The starting design is a nanobody modelled against bacterial Peptidase E.

Target: MAEATQDQRTIFAMGGGGFSMEPDNLALDQYILALTKQERPKVCFLPTASGDAEEYIQRFHTSLETLGTEHSHLSLTRYNQPDPHRHLLDQDVIYVGGGNSFQMLLVWRAHGIHETLRQAWEEGIILCGISAGSLCWFSGSITDSWGHPLQVLDDGLGFLPDSHCPHYDGEPERQEIYEESIASGVLPPGVAVEDSCGVLYRGTQFVESVCSVPGKSSYRVTADGQKAQKTPIPTRTLPRLTPEAARPATK

Starting binder: DVQLVESGGGLVQAGGSLRLSCAASGFTVSDYFTYWGRQAPGKGREWVSGILWDSDITYYADSVKGRFTISRDNAKNTLYLQMNNLKPEDTALYYCARSPDGESSLSYWGQGTQVTVSS

Predicted starting complex, target first:
């Protein structure tokens, strides 16, 4: 009994997809909302990785209104929330957007956001994200924050001890560098996630891989001698969810 | 197209100073997180300093904090790095960069300017 209730900590990491990349298929976003037990979940968007990009913020609000949520965002440069830490701790879901991973972590650490996110996770608030917002929860990843060639980011938040590679099917260079980093021991073993896929963790334990597009997958990546070994993870296809089908009945 | 052109590098003795410039075109510097990185010979790229969009909030790597100052001149669309009390370990190719657009992860880079600090 006590162990089950202690393991409320939840992270859903998307390689890509959701409202950010699939505006006509909200399946991954609905999966996230279903992890709550709320009829109208409170969802706060962190656009820090994009530089608080206004068009991206607008897309978040449009999609999360369609899904029937109490949606908000937190801009650390415009101070749109008078108490950002309390605001984050009042949420059901904290949804982190994509962009520059290093910039995001730098800004968060300067403002203590990383500590509040750990507290949120420990209290059972769902943490999720895409791209930068996917990899930030892990110990390390691959980033283009430094340009090309892509480099290891080894100072992720480390809530999850695995490494992670989002956009695994998007950039051929990304696969090569991630696999080599694991083979050489620079990164620990981890999960590579294609666009339109997400992986769920409860506590630090992997639970499942899901996708919004049939044929997309995730992989467990480990070192095997001086080579990486990637093993496909069985991935469940979510039913497609158009914005029209997602819209709540008359309120 | 997005372009970033660094200048101001050179040879300097330890304890000296240099000021680097990064002229940007194809975007407005105040609309993005812009930053300086460096790459020493035989090493990977390293974060140095950044400045947030449309605010004067600045960030520094621990190795340069107190010695380097990032600034921006929006009228000239130019990013600066004032480097004081230079040390031999600051020897590197210095480049400026702009964060990617939206959820894209790809940063834009300049070609860099060489800084060499002699002991």
């Amino acid at each position: 009994m006590a162990e089950a209730t202690q393991d409320q900590r939840t992270i859903f990491a998307m390689g890509g997809g959701g409202f950010s990349m699939e505006p006509d298929n909200l399946a991954l976003d609905q999966y996230i909302l279903a992890l709550t037990k709320q009829e109208r979940p409170k969802v706060c968007f962190l656009p820090t990785a994009s530089g608080d990009a206004e068009e991206y913020i607008q897309r978040f609000h449009t999609s999360l209104e369609t899904l029937g949520t109490e949606h908000s965002h937190l801009s650390l440069t415009r101070y749109n929330q008078p108490d950002p830490h309390r605001h984050l701790l009042d949420q059901d879901v904290i949804y982190v957007g994509g962009g520059n991973s290093f910039q995001m972590l730098l800004v968060w650490r300067a403002h203590g956001i990383h500590e509040t996110l750990r507290q949120a996770w420990e209290e059972g608030i769902i943490l999720c994200g895409i791209s930068a917002g996917s990899l930030c929860w892990f110990s390390g990843s691959i980033t283009d924050s430094w340009g090309h060639p892509l480099q290891v980011l080894d100072d992720g938040l480390g809530f999850l001890p695995d490494s992670h590679c989002p956009h695994y099917d998007g950039e051929p260079e990304r696969q090569e560098i991630y696999e080599e980093s694991i083979a050489s021991g620079v990164l620990p073993p981890g999960v590579a996630v294609e666009d339109s896929c997400g992986v769920l963790y409860r506590g630090t334990q992997f639970v499942e891989s899901v996708c919004s597009v049939p044929g997309k997958s995730s992989y467990r990546v480990t070192a095997d001698g001086q080579k990486a070994q990637k093993t496909p993870i069985p991935t469940r296809t979510l039913p497609r969810l158009t914005p029209e089908a997602a819209r709540p009945a008359t309120k | 197209d997005v372009q970033l052109v660094e200048s101001g590098g050179g040879l300097v003795q330890a304890g000296g100073s240099l000021r680097l410039s990064c002229a940007a075109s194809g975007f407005t510097v105040s609309d993005y997180f812009t930053y300086w990185g460096r790459q020493a010979p035989g090493k990977g790229r390293e974060w140095v300093s950044g400045i947030l969009w449309d605010s004067d909030i600045t960030y520094y790597a621990d190795s340069v904090k107190g010695r380097f100052t990032i600034s921006r001149d929006n009228a000239k669309n130019t990013l600066y790095l004032q480097m004081n009390n230079l040390k031999p370990e600051d020897t590197a190719l210095y480049y400026c960069a702009r964060s990617p657009d939206g959820e894209s992860s790809l940063s834009y880079w300049g070609q860099g300017t060489q800084v060499t600090v002699s002991s």

All structures and binding outcomes here are computer predictions, not measurements. Residues are numbered sequentially along each chain, not by an antibody scheme, and mutations are always in the binder.

The binder's framework residues R45, W47 and W109 gather around target W146. Its F33 (CDR1), L52 and Y59 (CDR2) cover the target helix bearing Q103, L106, V107 and A110, while its W53 (CDR2) rests on target T77. In CDR3, E103 forms a salt bridge with target R59, and S105 and S107 hydrogen-bond to target D144 and N100, respectively. This design is the current lead until another improves on it.

## Design 1

Problem: After W53Q/S99L, does the binder attach to the target better than before?

Solution: No, predicted binding is about as before, so the current lead stays. Glutamine keeps the tryptophan's contact with target T77. In CDR3, serine only grazes target Q103, whereas leucine packs against both Q103 and N100. Binder F33 also reaches target V107. The mutations could each be neutral or could offset one another.

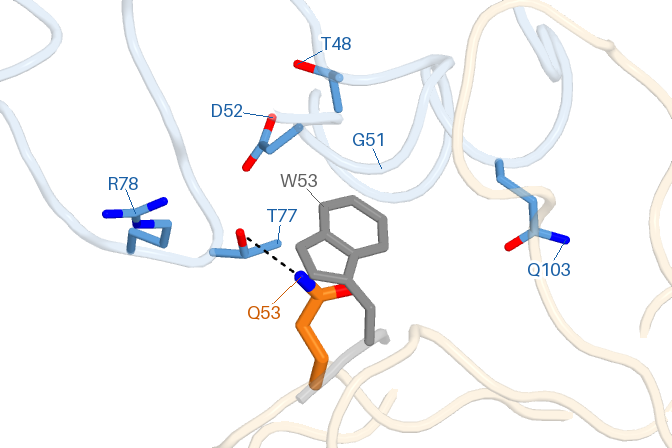
W53Q is shown with the old side chain gray, the new one orange, and target residues including T77 and Q103 blue. Throughout, dashed lines are the polar contacts of just the one model drawn; some don't hold up in repeat predictions, and the text doesn't count them.

## Design 2

Problem: Could L52E/Y59F/S104T weaken the interaction?

Solution: Yes, weaker binding is predicted. In the current lead, L52 and Y59 lie on nonpolar side chains of the target helix, and S104 (CDR3) skims target G99. The variant cannot be placed reliably. A charge beside target V107 may be unfavorable, but that mutation is not isolated.

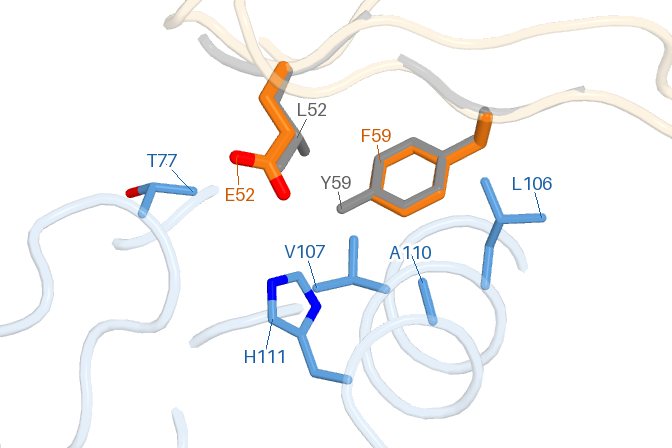
Y59F and L52E are overlaid on the earlier pose near target L106, V107 and A110.

## Design 3

Problem: Does E103W weaken or strengthen binding?

Solution: Neither; predicted binding is steady, and E103 stays. Glutamate lies against target Y56 and pairs with target R59. Tryptophan gives up the salt bridge but keeps Y56, reaches target M21 and makes a backbone hydrogen bond with target G99. The exchange appears roughly even.

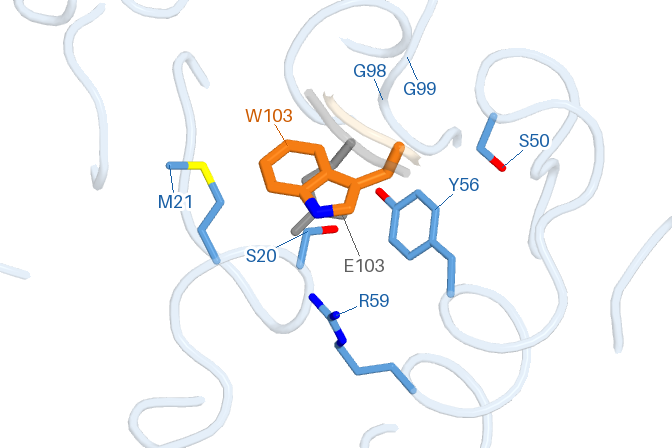
E103W is shown with target M21, Y56, R59 and G99.

## Design 4

Problem: Consider F33Y/Y35P/L52Y. Does it raise, lower or preserve binding?

Solution: It lowers predicted binding and is dropped. Beforehand, F33 and L52 cover target Q103, L106 and V107, while Y35 (CDR1) brushes target N100, S145 and W146. No dependable pose emerges afterward. Proline could distort the binder's strand, or the tyrosines could crowd the helix.

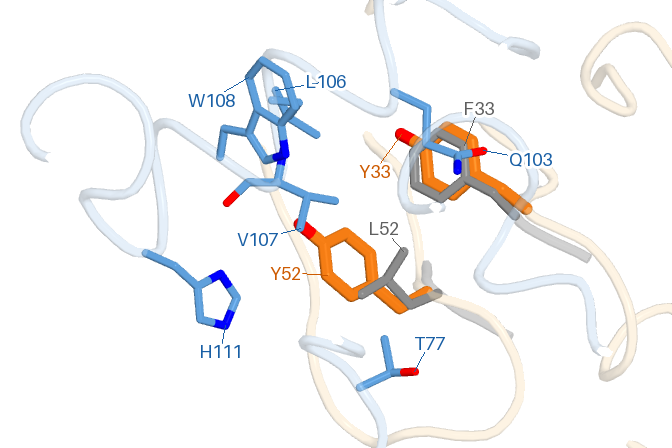
L52Y and F33Y are overlaid on the earlier pose near target Q103, L106 and V107.

## Design 5

Problem: Might L52T/W53K/Y59F be expected to bind more poorly?

Solution: Yes, poorer binding is expected, leaving the current lead in place. The original CDR2 residues meet target T77, L106, V107 and A110; where their replacements sit is uncertain. Threonine and lysine offer less nonpolar surface, which may contribute.

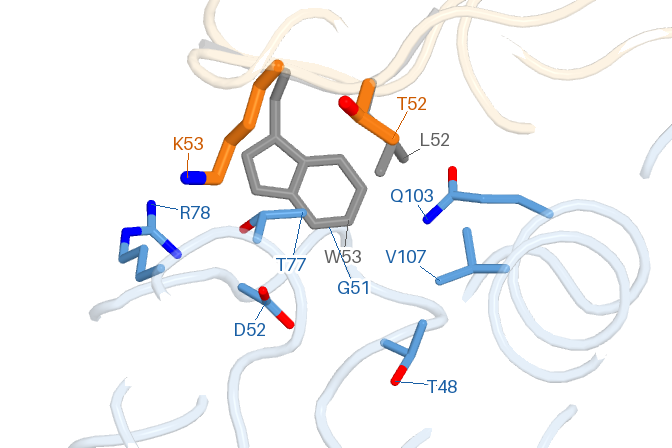
W53K and L52T are overlaid on the earlier pose near target T77, R78 and V107.

## Design 6

Problem: Were the binder to carry Y59R/S105Y/L106N, how would it fare against the current lead?

Solution: It is predicted to fare worse and is set aside. The mutations replace the ring on the target helix, the serine bonded to target D144, and a CDR3 leucine at the edge of that aspartate. Without a trustworthy pose, the cause remains open.

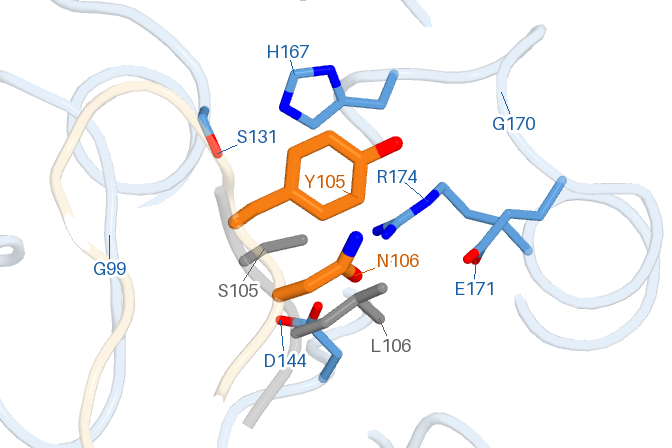
S105Y and L106N are shown with target G99, S131 and D144.

## Design 7

Problem: After T34V/S99V, does the binder attach better?

Solution: Yes, it is predicted to attach better and becomes the current lead. Binder position 34 (CDR1) has no lasting target contact before or after. Valine 99 turns serine's glancing contact with target Q103 into packing on N100 and Q103, although binder P100 loses its packing on target N100. Valine may fill this space better, but an internal effect of T34V is also possible.

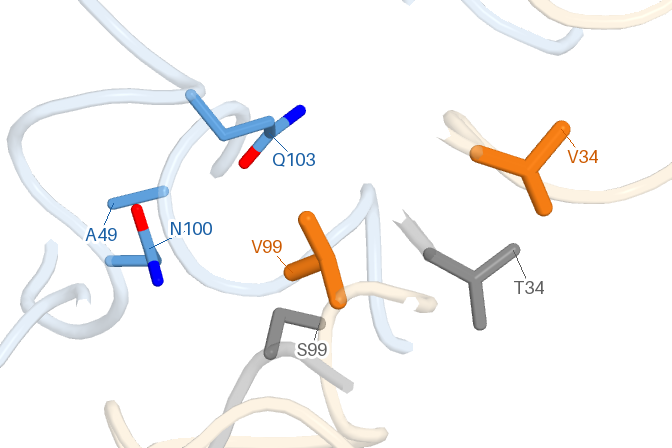
S99V and T34V are shown with target A49, N100 and Q103.

## Design 8

Problem: Could Y59K/S107R weaken the interaction?

Solution: Yes, the predicted loss is large, and neither mutation is kept. In the current lead, Y59 covers target L106 and A110, while S107 now only brushes target N100 and S145. Long, positive side chains may suit these sites poorly, though the variant has no reliable pose to confirm this.

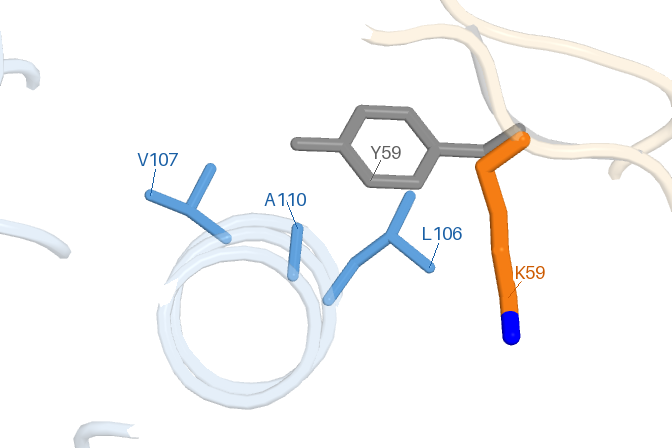
Y59K is overlaid on the earlier pose near target L106, V107 and A110.

## Design 9

Problem: Does S105Y alone weaken or strengthen binding?

Solution: It weakens predicted binding, so serine stays. S105 hydrogen-bonds to target D144 and, through its backbone, to target N100. Tyrosine loses these bonds and lies against target G98 and G99, while binder W109 gains target G147. The added packing apparently cannot replace well-placed polar contacts.

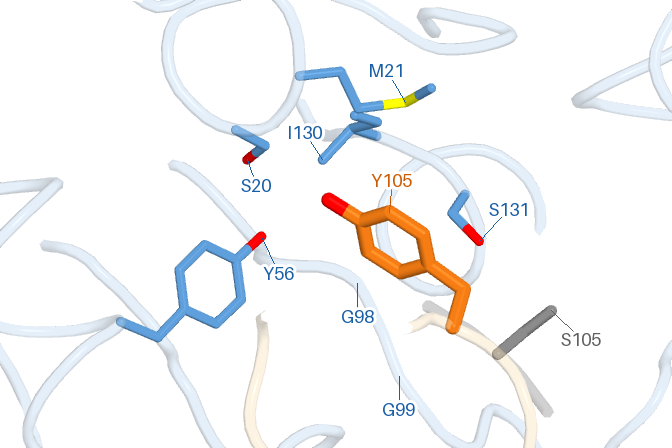
S105Y is shown near target G98 and G99, with the old binder overlaid on the new pose.

## Design 10

Problem: Might Y35F/D101G/S107T be expected to bind more poorly?

Solution: No; it is predicted to bind far better and becomes the current lead. F35 packs against target F102 and W146, where tyrosine makes only marginal contact, suggesting that this aromatic patch prefers a ring without a hydroxyl. T107 replaces serine's light touch with hydrogen bonds to target N100 and the backbone of S145. Binder position 101 (CDR3) skims target S50 either way.

Elsewhere, binder F33 gains target F102, binder W53 gains target Q103, and binder D54 forms a salt bridge with target R78. Binder R45 loses its backbone bond to target Q151. No single mutation can take the credit.

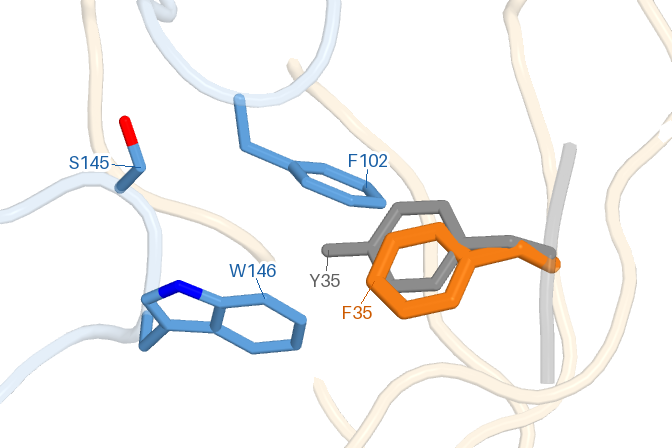
Y35F is shown with target F102, S145 and W146.

## Design 11

Problem: Consider I57L/S105Q. Does it raise, lower or preserve binding?

Solution: It lowers computed binding and is dropped. Either residue at binder position 57 (CDR2) only grazes target Y79 and H111. Glutamine 105 still touches target D144 but loses serine's hydrogen bonds, and binder F33 slips off target F102. This resembles S105Y, although I57L may contribute.

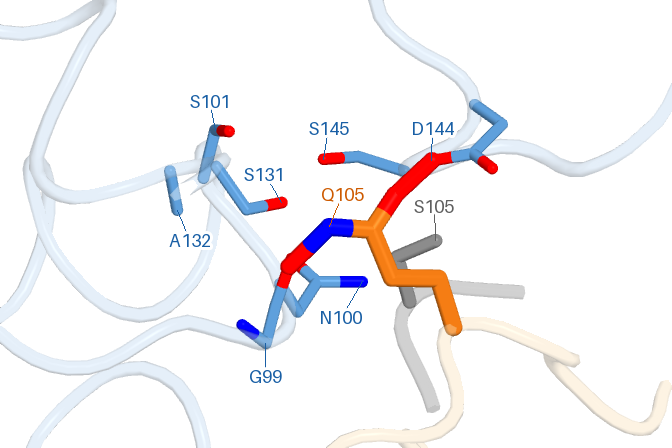
S105Q is shown with target N100, S131 and D144.

## Design 12

Problem: Were the binder to carry V99T, how would it fare?

Solution: It is predicted to be on par with the current lead, which keeps valine. The similarly shaped threonine preserves packing on target N100 and Q103 and adds a hydrogen bond to Q103. Binder P100 also regains target N100. The new bond may merely repay the cost of stripping water from the hydroxyl.

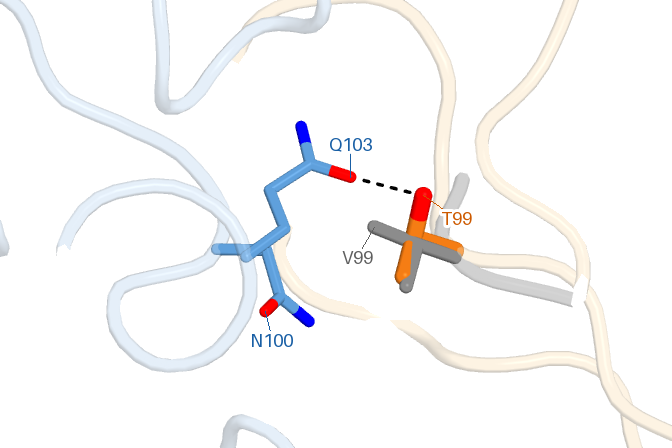
V99T is shown with target N100 and Q103.

## Design 13

Problem: After V99L/L106K, does the binder attach better?

Solution: No, it is predicted to attach far less well and is discarded. Beforehand, V99 sits against target N100 and Q103, and binder L106 skims target D144 and G147. The variant's placement is uncertain. Leucine 99 is tolerated in design 1, which casts suspicion on the lysine, but the surrounding sequence differs.

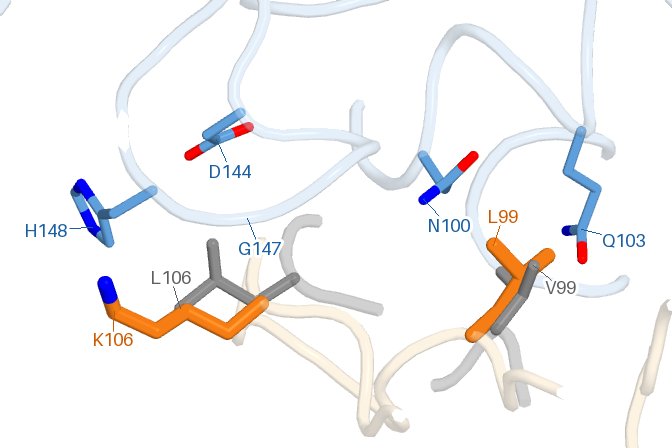
V99L and L106K are overlaid on the earlier pose near target N100, Q103 and D144.

## Design 14

Problem: Could I57N weaken the interaction?

Solution: Yes, modelled binding falls sharply, so I57 stays. Isoleucine lightly touches target Y79 and H111, and asparagine only Y79, a small difference for so large an effect. However, binder W53 loses target D52, and binder D54 loses its salt bridge to target R78. Isoleucine may therefore help position CDR2.

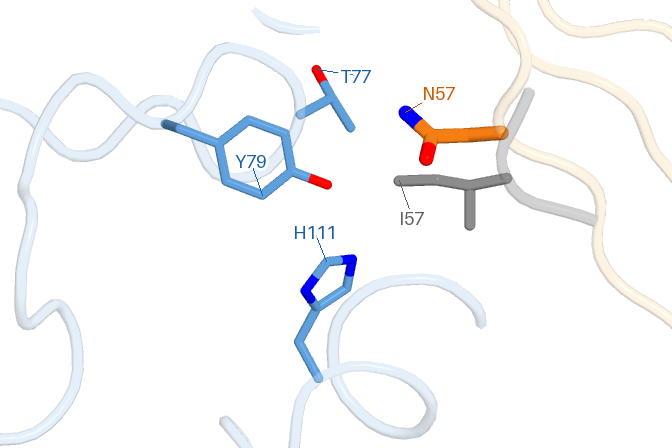
I57N is shown with target T77, Y79 and H111.

## Design 15

Problem: Does P100D weaken or strengthen binding?

Solution: It strengthens predicted binding, and this design becomes the current lead. The CDR3 proline scarcely meets target N100, and aspartate has no persistent target contact. The contacts do not explain the gain; altered loop flexibility or charge might.

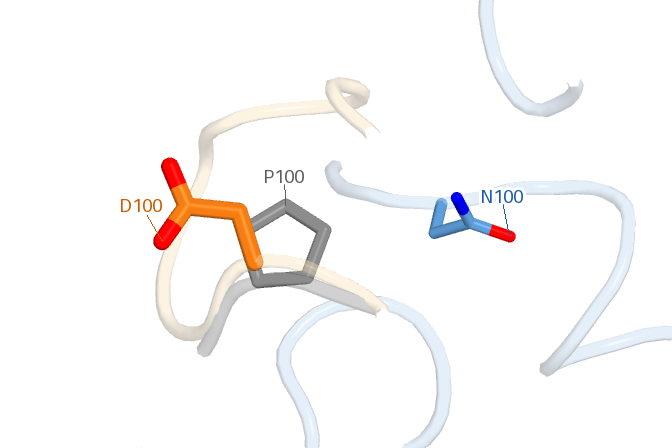
P100D is shown with target N100.

## Design 16

Problem: Might W53F be expected to bind more poorly?

Solution: Yes, far poorer binding is expected, so W53 stays. Tryptophan now lies against target G51, D52, T77 and Q103 and hydrogen-bonds to the G51 backbone. Phenylalanine, lacking the ring NH, loses that bond and the D52 contact. Binder D54 and I57 also lose target R78 and H111, respectively. A hydrogen-bond donor may matter here, which would fit the tolerance of glutamine alongside S99L in design 1.

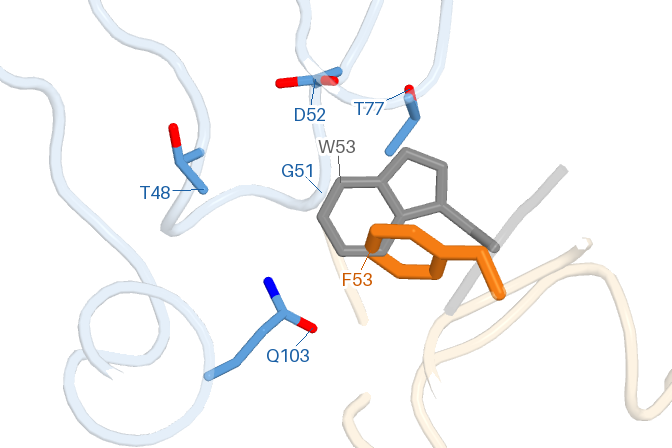
W53F is shown with target G51, D52, T77 and Q103.

## Design 17

Problem: Consider Y59G. Does it raise, lower or preserve binding?

Solution: It greatly lowers predicted binding and is not kept. Tyrosine now spans target L106, V107 and A110 and hydrogen-bonds to target H111; glycine hardly reaches target L106. Binder L52 and W53 gain target V107 but lose, respectively, packing on target T77 and the bond to target G51. Binder F35 also loses target F102. The tyrosine seems to anchor the binder on the helix.

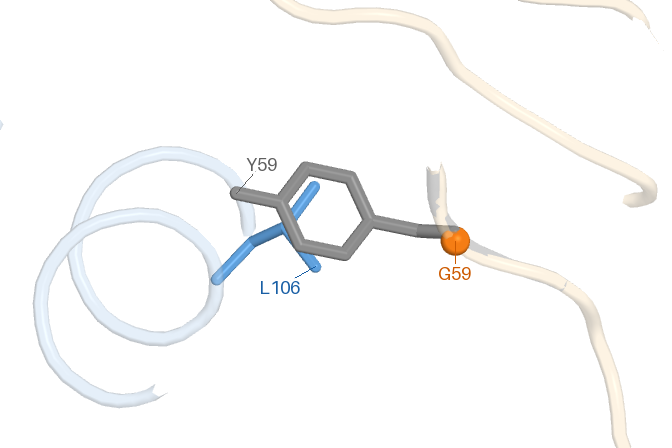
Y59G is shown near target L106, with the old binder overlaid on the new pose.

## What the target wants

The best design overall is design 15, which carries T34V/Y35F/S99V/P100D/D101G/S107T. Its interface is confidently modelled, and its predicted binding is far better than the starting design's.

Final binder: DVQLVESGGGLVQAGGSLRLSCAASGFTVSDYFVFWGRQAPGKGREWVSGILWDSDITYYADSVKGRFTISRDNAKNTLYLQMNNLKPEDTALYYCARVDGGESSLTYWGQGTQVTVSS

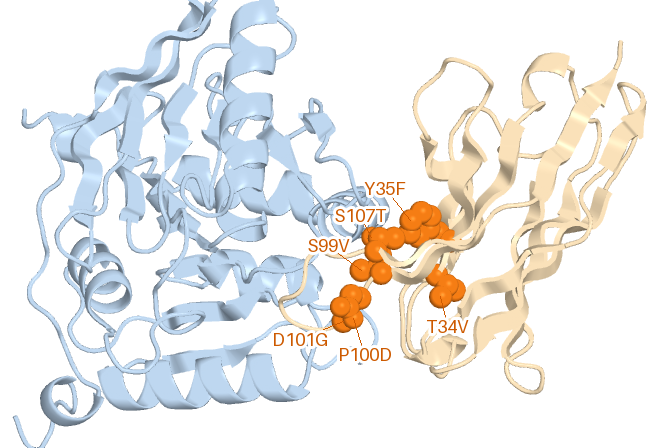
The final complex shows the target in pale blue and the binder in pale orange, with side chains changed from the start as orange spheres.

The predictions favor aromatic cover for the target helix and W146, supplied by binder F33, F35, W47, Y59 and W109, with R45 alongside. In CDR2 they favor tryptophan at 53, which both packs and donates a hydrogen bond, and isoleucine at 57. Both appear to support the salt bridge from binder D54 to target R78.

In CDR3 they favor compact side chains: valine or threonine at 99, serine at 105 for target D144, and threonine at 107, though the last is tested only with Y35F/D101G. Aspartate is preferred to proline at 100, and position 103 accepts glutamate or tryptophan.

They argue against enlarging binder S105, removing the Y59 side chain, or introducing W53F or I57N. Replacing binder L52 or L106 also warrants caution, although that evidence comes only from combined mutations.